The target was a PH domain-containing protein from Arenimonas, possibly a single domain of it.

Target sequence: MDERDEWLTRLRKMRLSWPVRCARTFTPEEMARLSEGLWPASLEDRWVVWHDAGLLRAWRGATGECIYEAELTVDDGGAGHCRILRVCDEPDMYTRSAADAGELDRFEGVLALLLGRRREAAA

Starting minibinder: SEYESAEDVEEAEEIYDEFFEAKRKSPEEAEEFAKEALRKDPALFRIFLRIVQREYEKLFDEEDEEISEEEDRRFSEAGRIALDVLREYERQ

Co-folded model of the target and the binder:
Amino acid sequence: MDERDEWLTRLRKMRLSWPVRCARTFTPEEMARLSEGLWPASLEDRWVVWHDAGLLRAWRGATGECIYEAELTVDDGGAGHCRILRVCDEPDMYTRSAADAGELDRFEGVLALLLGRRREAAA
Amino acid sequence: SEYESAEDVEEAEEIYDEFFEAKRKSPEEAEEFAKEALRKDPALFRIFLRIVQREYEKLFDEEDEEISEEEDRRFSEAGRIALDVLREYERQ
């Protein structure tokens, strides 16, 4: 069983959430990285990030709870377009932000853990 | 859950209509209505919340900025009331 498969047994569906307007787009290269996903080596790492079947999700590594769920529309060129970001709103899992801009900023910070990395060239 | 019967959805839509009518009168009436609806049927209340969420999501396509801002405020206030009621219930 590979590392992704082990993680997938622990990751949960989004529970109670509240949507935020999102205007994020992703290049085809970014979409490929999102589909590869961020799968940390330990549970102490903060986030699992993965796109599958039109849903880009981010989970807390320690609990497996889904905090962000973005609906993506992928166009013919392979670019992704997000208009809806669902943010976890369960009282015992996540403290909701009073402002949508705060949630969008947090989401961008999580995405940067995966998309801000440079791919290393093969030797 | 992504599975819901048509009858449950119809019942939740009635809760939705009554909740927003109560909200139009006052935030306090909306809160009281939500507490009673939640007490009677917590599972149905969660379906009602998903309907509120889905209706709010439809506004993300609205082109009239003034209408969109008014409706955004309406749903945000309503959502806050209903979500806070659920949070208090789950603490018990």

Nothing was tested at the bench: every structure and every effect on binding is a model's prediction.

The first step was E57K, and predicted binding weakened sharply relative to the starting design. Glu57, on binder helix 3, had packed against the target's Pro19 and Ile84 and paired with its Arg86, despite the nearby Glu71. Lysine kept the packing but faced Arg86 with a like charge, so the lost salt bridge probably mattered.

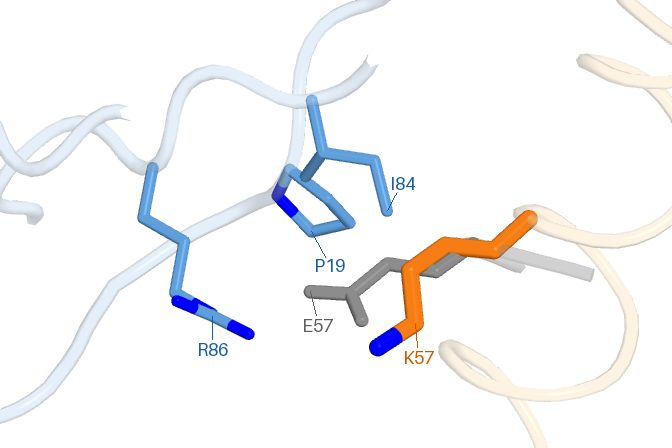
E57K beside target Pro19, Ile84 and Arg86, with the old side chain gray, the new one orange and target residues blue. In every panel, a dashed line is a polar contact in that particular model; some don't hold up in repeat predictions, and the text doesn't count them.

Next came E2M, which did essentially nothing to predicted binding. Glu2, in a binder loop, had formed a salt bridge with target Lys13, whereas methionine found no lasting partner. That ion pair was apparently worth little.

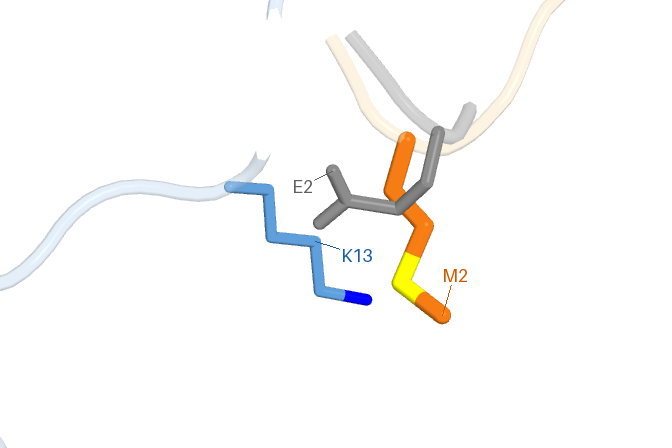
E2M near target Lys13, with the old binder overlaid on the new pose.

With F60A in place, modelled binding was far weaker than for the incumbent, still the starting design. The Phe60 ring on helix 3 had covered the target's Pro19, Val20, Arg21 and Ile84. A methyl group presumably could not fill that space, and the model found no reliable pose.

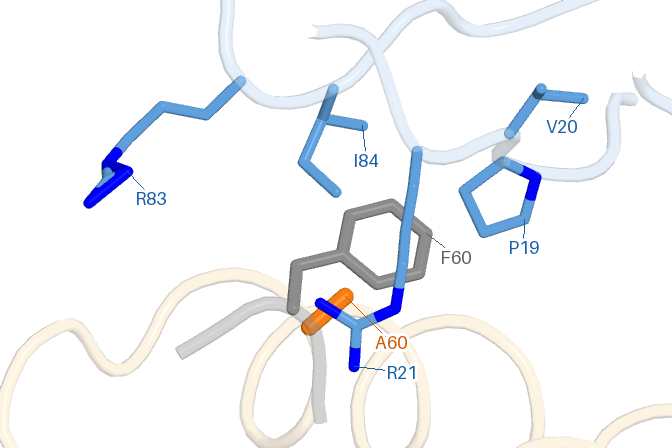
F60A with target Pro19, Val20, Arg21, Arg83 and Ile84.

E2A was probably indistinguishable from the incumbent in predicted affinity. Alanine, like methionine, gave up target Lys13 and made no stable contact in exchange.

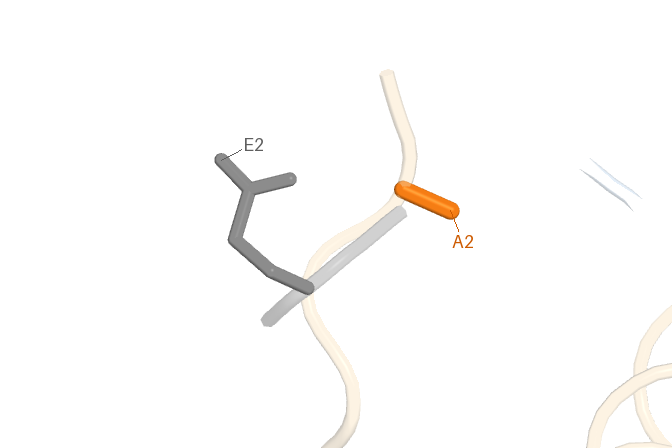
E2A, with the old binder overlaid on the new pose and no target residue close enough to draw.

V52S made the binder superior in the prediction, and this variant became the incumbent. Valine on helix 3 had rested against target Trp18, while serine made no persistent contact. However, binder Arg80 now lay against Trp18 and paired with target Asp89, though binder Asp84 also approached that acid. The smaller side chain may have let helix 4 settle more favorably around the tryptophan.

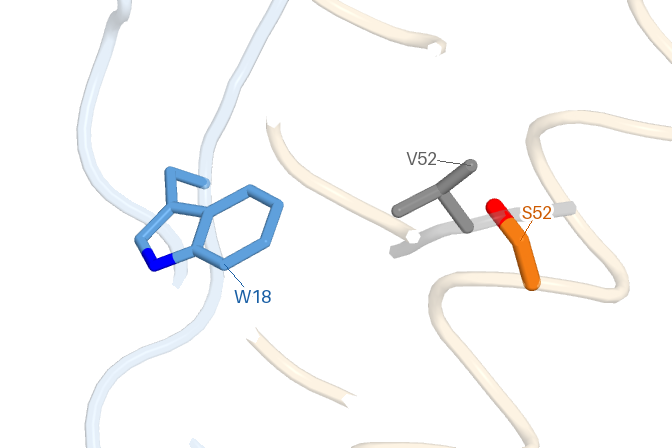
V52S beside target Trp18.

Carrying L86I, the binder was expected to attach about as firmly as the incumbent. Either isomer at this helix 4 position packed on target Leu16, suggesting tolerance of a change in branching. Binder Arg87 gained packing on target Asp89, and binder Gln53 lost its packing on Pro19.

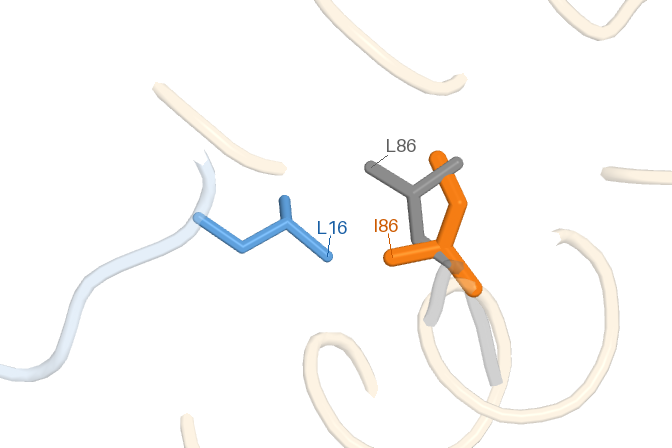
L86I beside target Leu16.

For R80V, the prediction was much weaker binding. The helix 4 arginine had lain on target Trp18 and bridged to Asp89, at the price of sitting near Arg96. Valine, short and neutral, held on to none of these. Relief of the like-charge contact apparently did not make up for the loss.

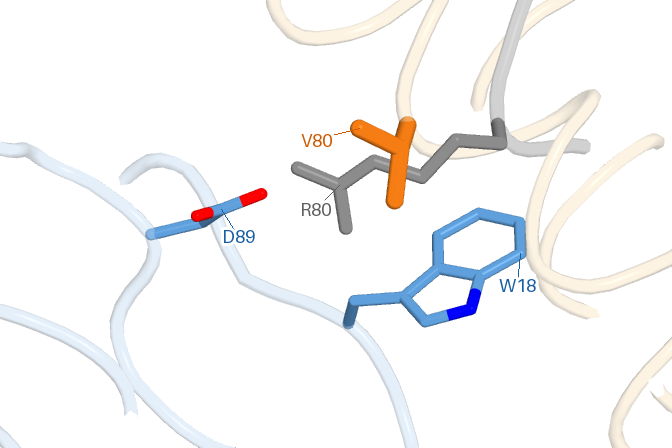
R80V with target Trp18 and Asp89.

The following step, Y56L, greatly reduced predicted binding. Leucine on helix 3 still touched the target's Trp18 and Pro19, as tyrosine had, but the surroundings changed. Binder Gln53 lost its hydrogen bond to the backbone of target Ser17, and binder Arg80 left Trp18 and Asp89 for Arg96 and Asp100. The broad aromatic ring may have supported an arrangement that leucine could not.

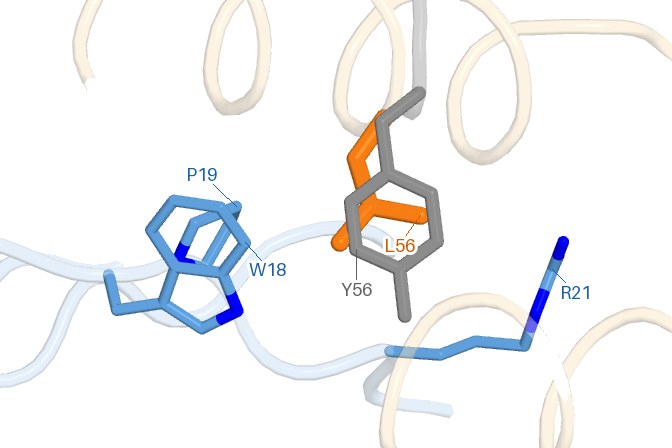
Y56L with target Trp18, Pro19 and Arg21.

With L83I, computed binding was far weaker than for the incumbent. Leucine on helix 4 had reached the target's Leu16, Trp18 and Asp89. Isoleucine missed Leu16, and binder Arg80 came off Trp18. New contacts, including a salt bridge from binder Arg46 to target Glu90, did not compensate. Branching close to the backbone seemed a poor fit here.

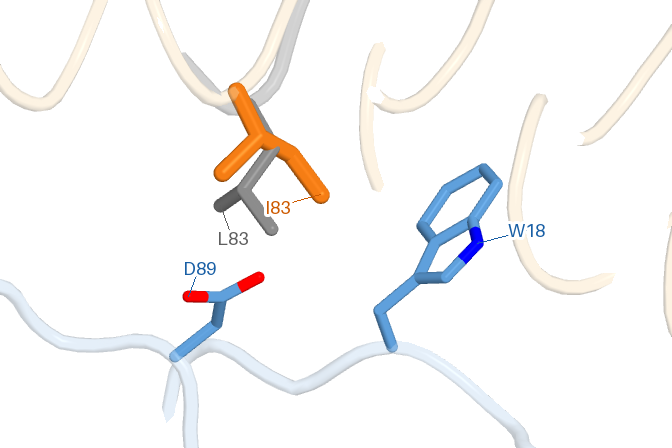
L83I with target Trp18 and Asp89, the old binder overlaid on the new pose.

E57M was predicted to be much looser than the incumbent, and it gave no trustworthy pose. Methionine could in principle have packed on the target's Pro19 and Ile84, but it offered no charge to Arg86. Together with the lysine result, this pointed to a need for the carboxylate.

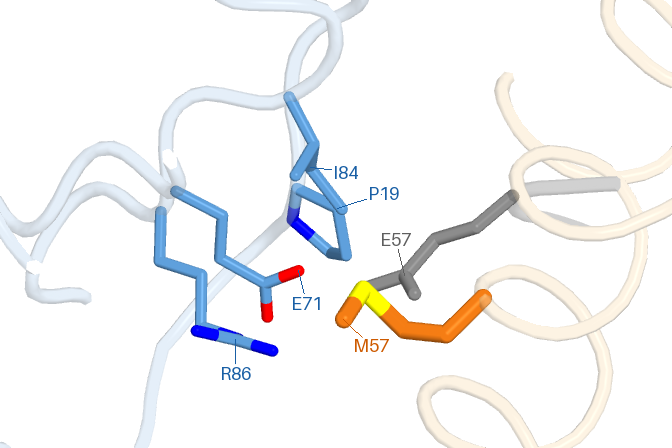
E57M with target Pro19, Glu71, Ile84 and Arg86.

L59Q left the binder on par with the incumbent in modelled binding. Both residues at this helix 3 position made a backbone hydrogen bond to target Arg21, which may explain the indifference to the side chain. The pose shifted, however. Binder Arg80 lost Trp18 and Asp89, while binder Arg46, Leu49 and Ser52 picked up Glu90, Leu16 and Trp18, respectively. The mutation was not kept.

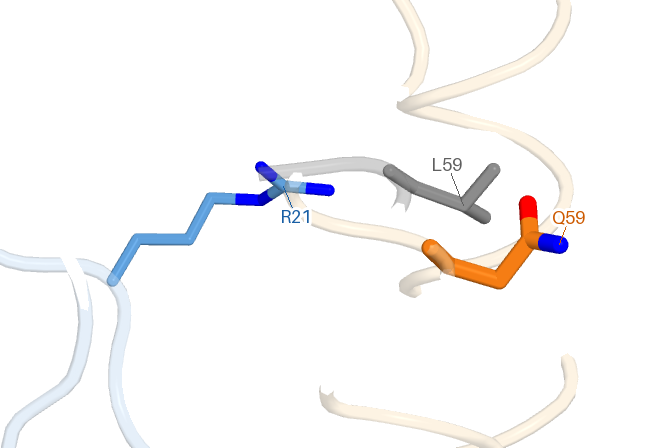
L59Q beside target Arg21.

Carrying R46Y, the binder was expected to hold far less firmly. In the incumbent, Arg46 on helix 3 only grazed target Leu16, yet tyrosine left the model without a dependable pose. So slight a contact did not explain the loss.

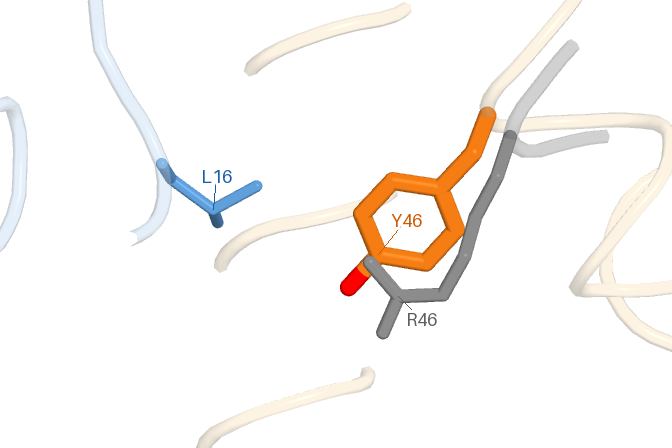
R46Y near target Leu16, with the variant overlaid on the earlier design's pose.

R80F weakened predicted binding severely. Phenylalanine kept the packing on target Trp18 and added some on Arg96, but could not pair with Asp89, and binder Gln53 lost its bond to the Ser17 backbone. As with valine, the missing positive charge was a likely cause.

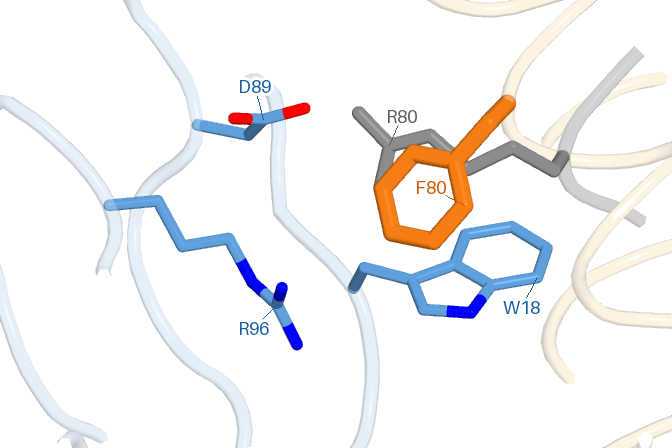
R80F with target Trp18, Asp89 and Arg96.

D61L enhanced predicted binding and joined V52S in the incumbent. Aspartate on helix 3 had formed a salt bridge with target Arg83. Leucine instead packed against both Arg83 and Ile84, while binder Glu63 took over the ion pair. Arginine has a substantial nonpolar stem, and covering it along with the isoleucine plausibly extended the hydrophobic patch beside binder Phe60.

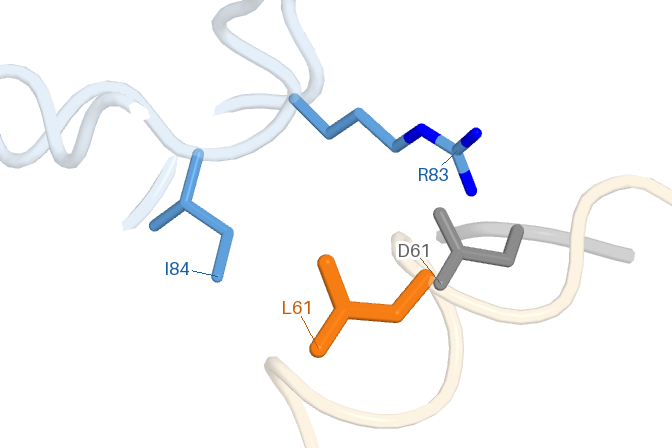
D61L with target Arg83 and Ile84.

With F60L, binding was computed to be much weaker than for the new incumbent. Leucine retained only target Ile84, giving up Pro19, Val20 and Arg21. The pose moved, and binder Arg54 lost its salt bridge to target Glu71. Neither alanine nor leucine, it seemed, could span the surface that the ring covered.

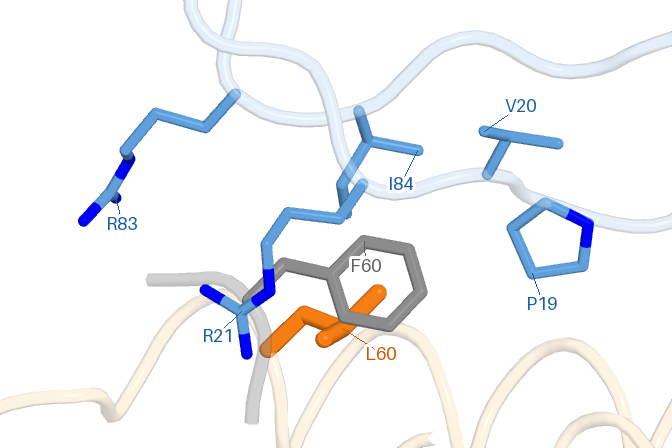
F60L with target Pro19, Val20, Arg21, Arg83 and Ile84.

G79H was probably tighter than the incumbent, by the model's estimate, and was carried forward. Glycine on helix 4 had scarcely reached target Trp18, whereas histidine packed against it, likely filling unused space with a flat ring. Binder Gln53 regained Pro19 and changed how it bonded to Ser17. Binder Glu63 let go of target Arg83, so that pair appeared dispensable.

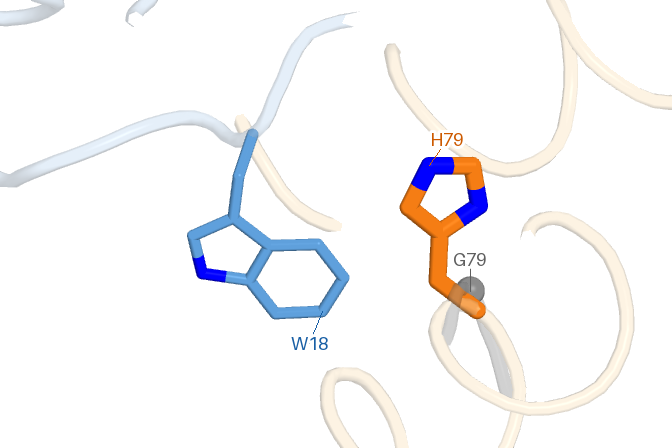
G79H beside target Trp18.

S76I made the binder far inferior in predicted binding. Serine on helix 4 had only brushed target Trp18, and isoleucine packed on it, while binder Asp84 moved away from the like-charged target Asp89. These seemingly helpful changes did not account for the result, although crowding around the tryptophan was one possibility.

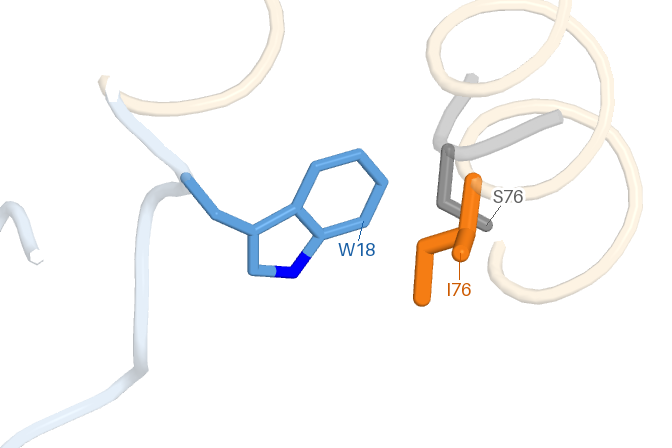
S76I beside target Trp18.

The best design overall combined V52S, D61L and G79H. Its predicted binding was far better than that of the start, and its interface was modelled with confidence.

Final sequence: SEYESAEDVEEAEEIYDEFFEAKRKSPEEAEEFAKEALRKDPALFRIFLRISQREYEKLFLEEDEEISEEEDRRFSEAHRIALDVLREYERQ

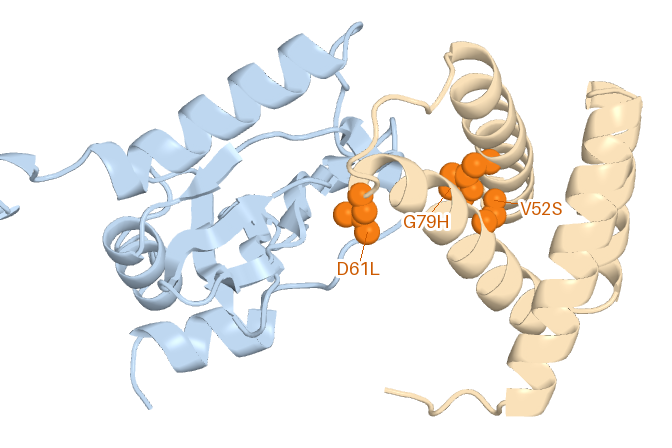
The final complex, with the target pale blue, the binder pale orange and side chains differing from the start as orange spheres.

Taken together, the predictions favored close packing of binder helices 3 and 4 on the target strand running through Trp18 and Pro19. On helix 3, they preferred aromatic rings at binder positions 56 and 60, leucine at 61 against target Arg83 and Ile84, and an acid at 57 facing target Arg86. On helix 4, they preferred histidine at 79 against Trp18, arginine at 80 between Trp18 and Asp89, and leucine at 83 spanning Leu16 and Trp18. Binder Gln53, Arg54, Asp72 and Arg87 added polar links to target Ser17, Glu71, Arg21 and Asp89, respectively, but were never mutated.

Binder positions 2, 59 and 86 tolerated the substitutions tried. The model disfavored replacing the rings with aliphatic side chains, removing the charges at 57 or 80, and introducing isoleucine at 83 or tyrosine at 46. Nor did it reward every added contact with target Trp18: serine was preferred to valine at 52 and to isoleucine at 76, so fit around that ring appeared to count for more than hydrophobic bulk.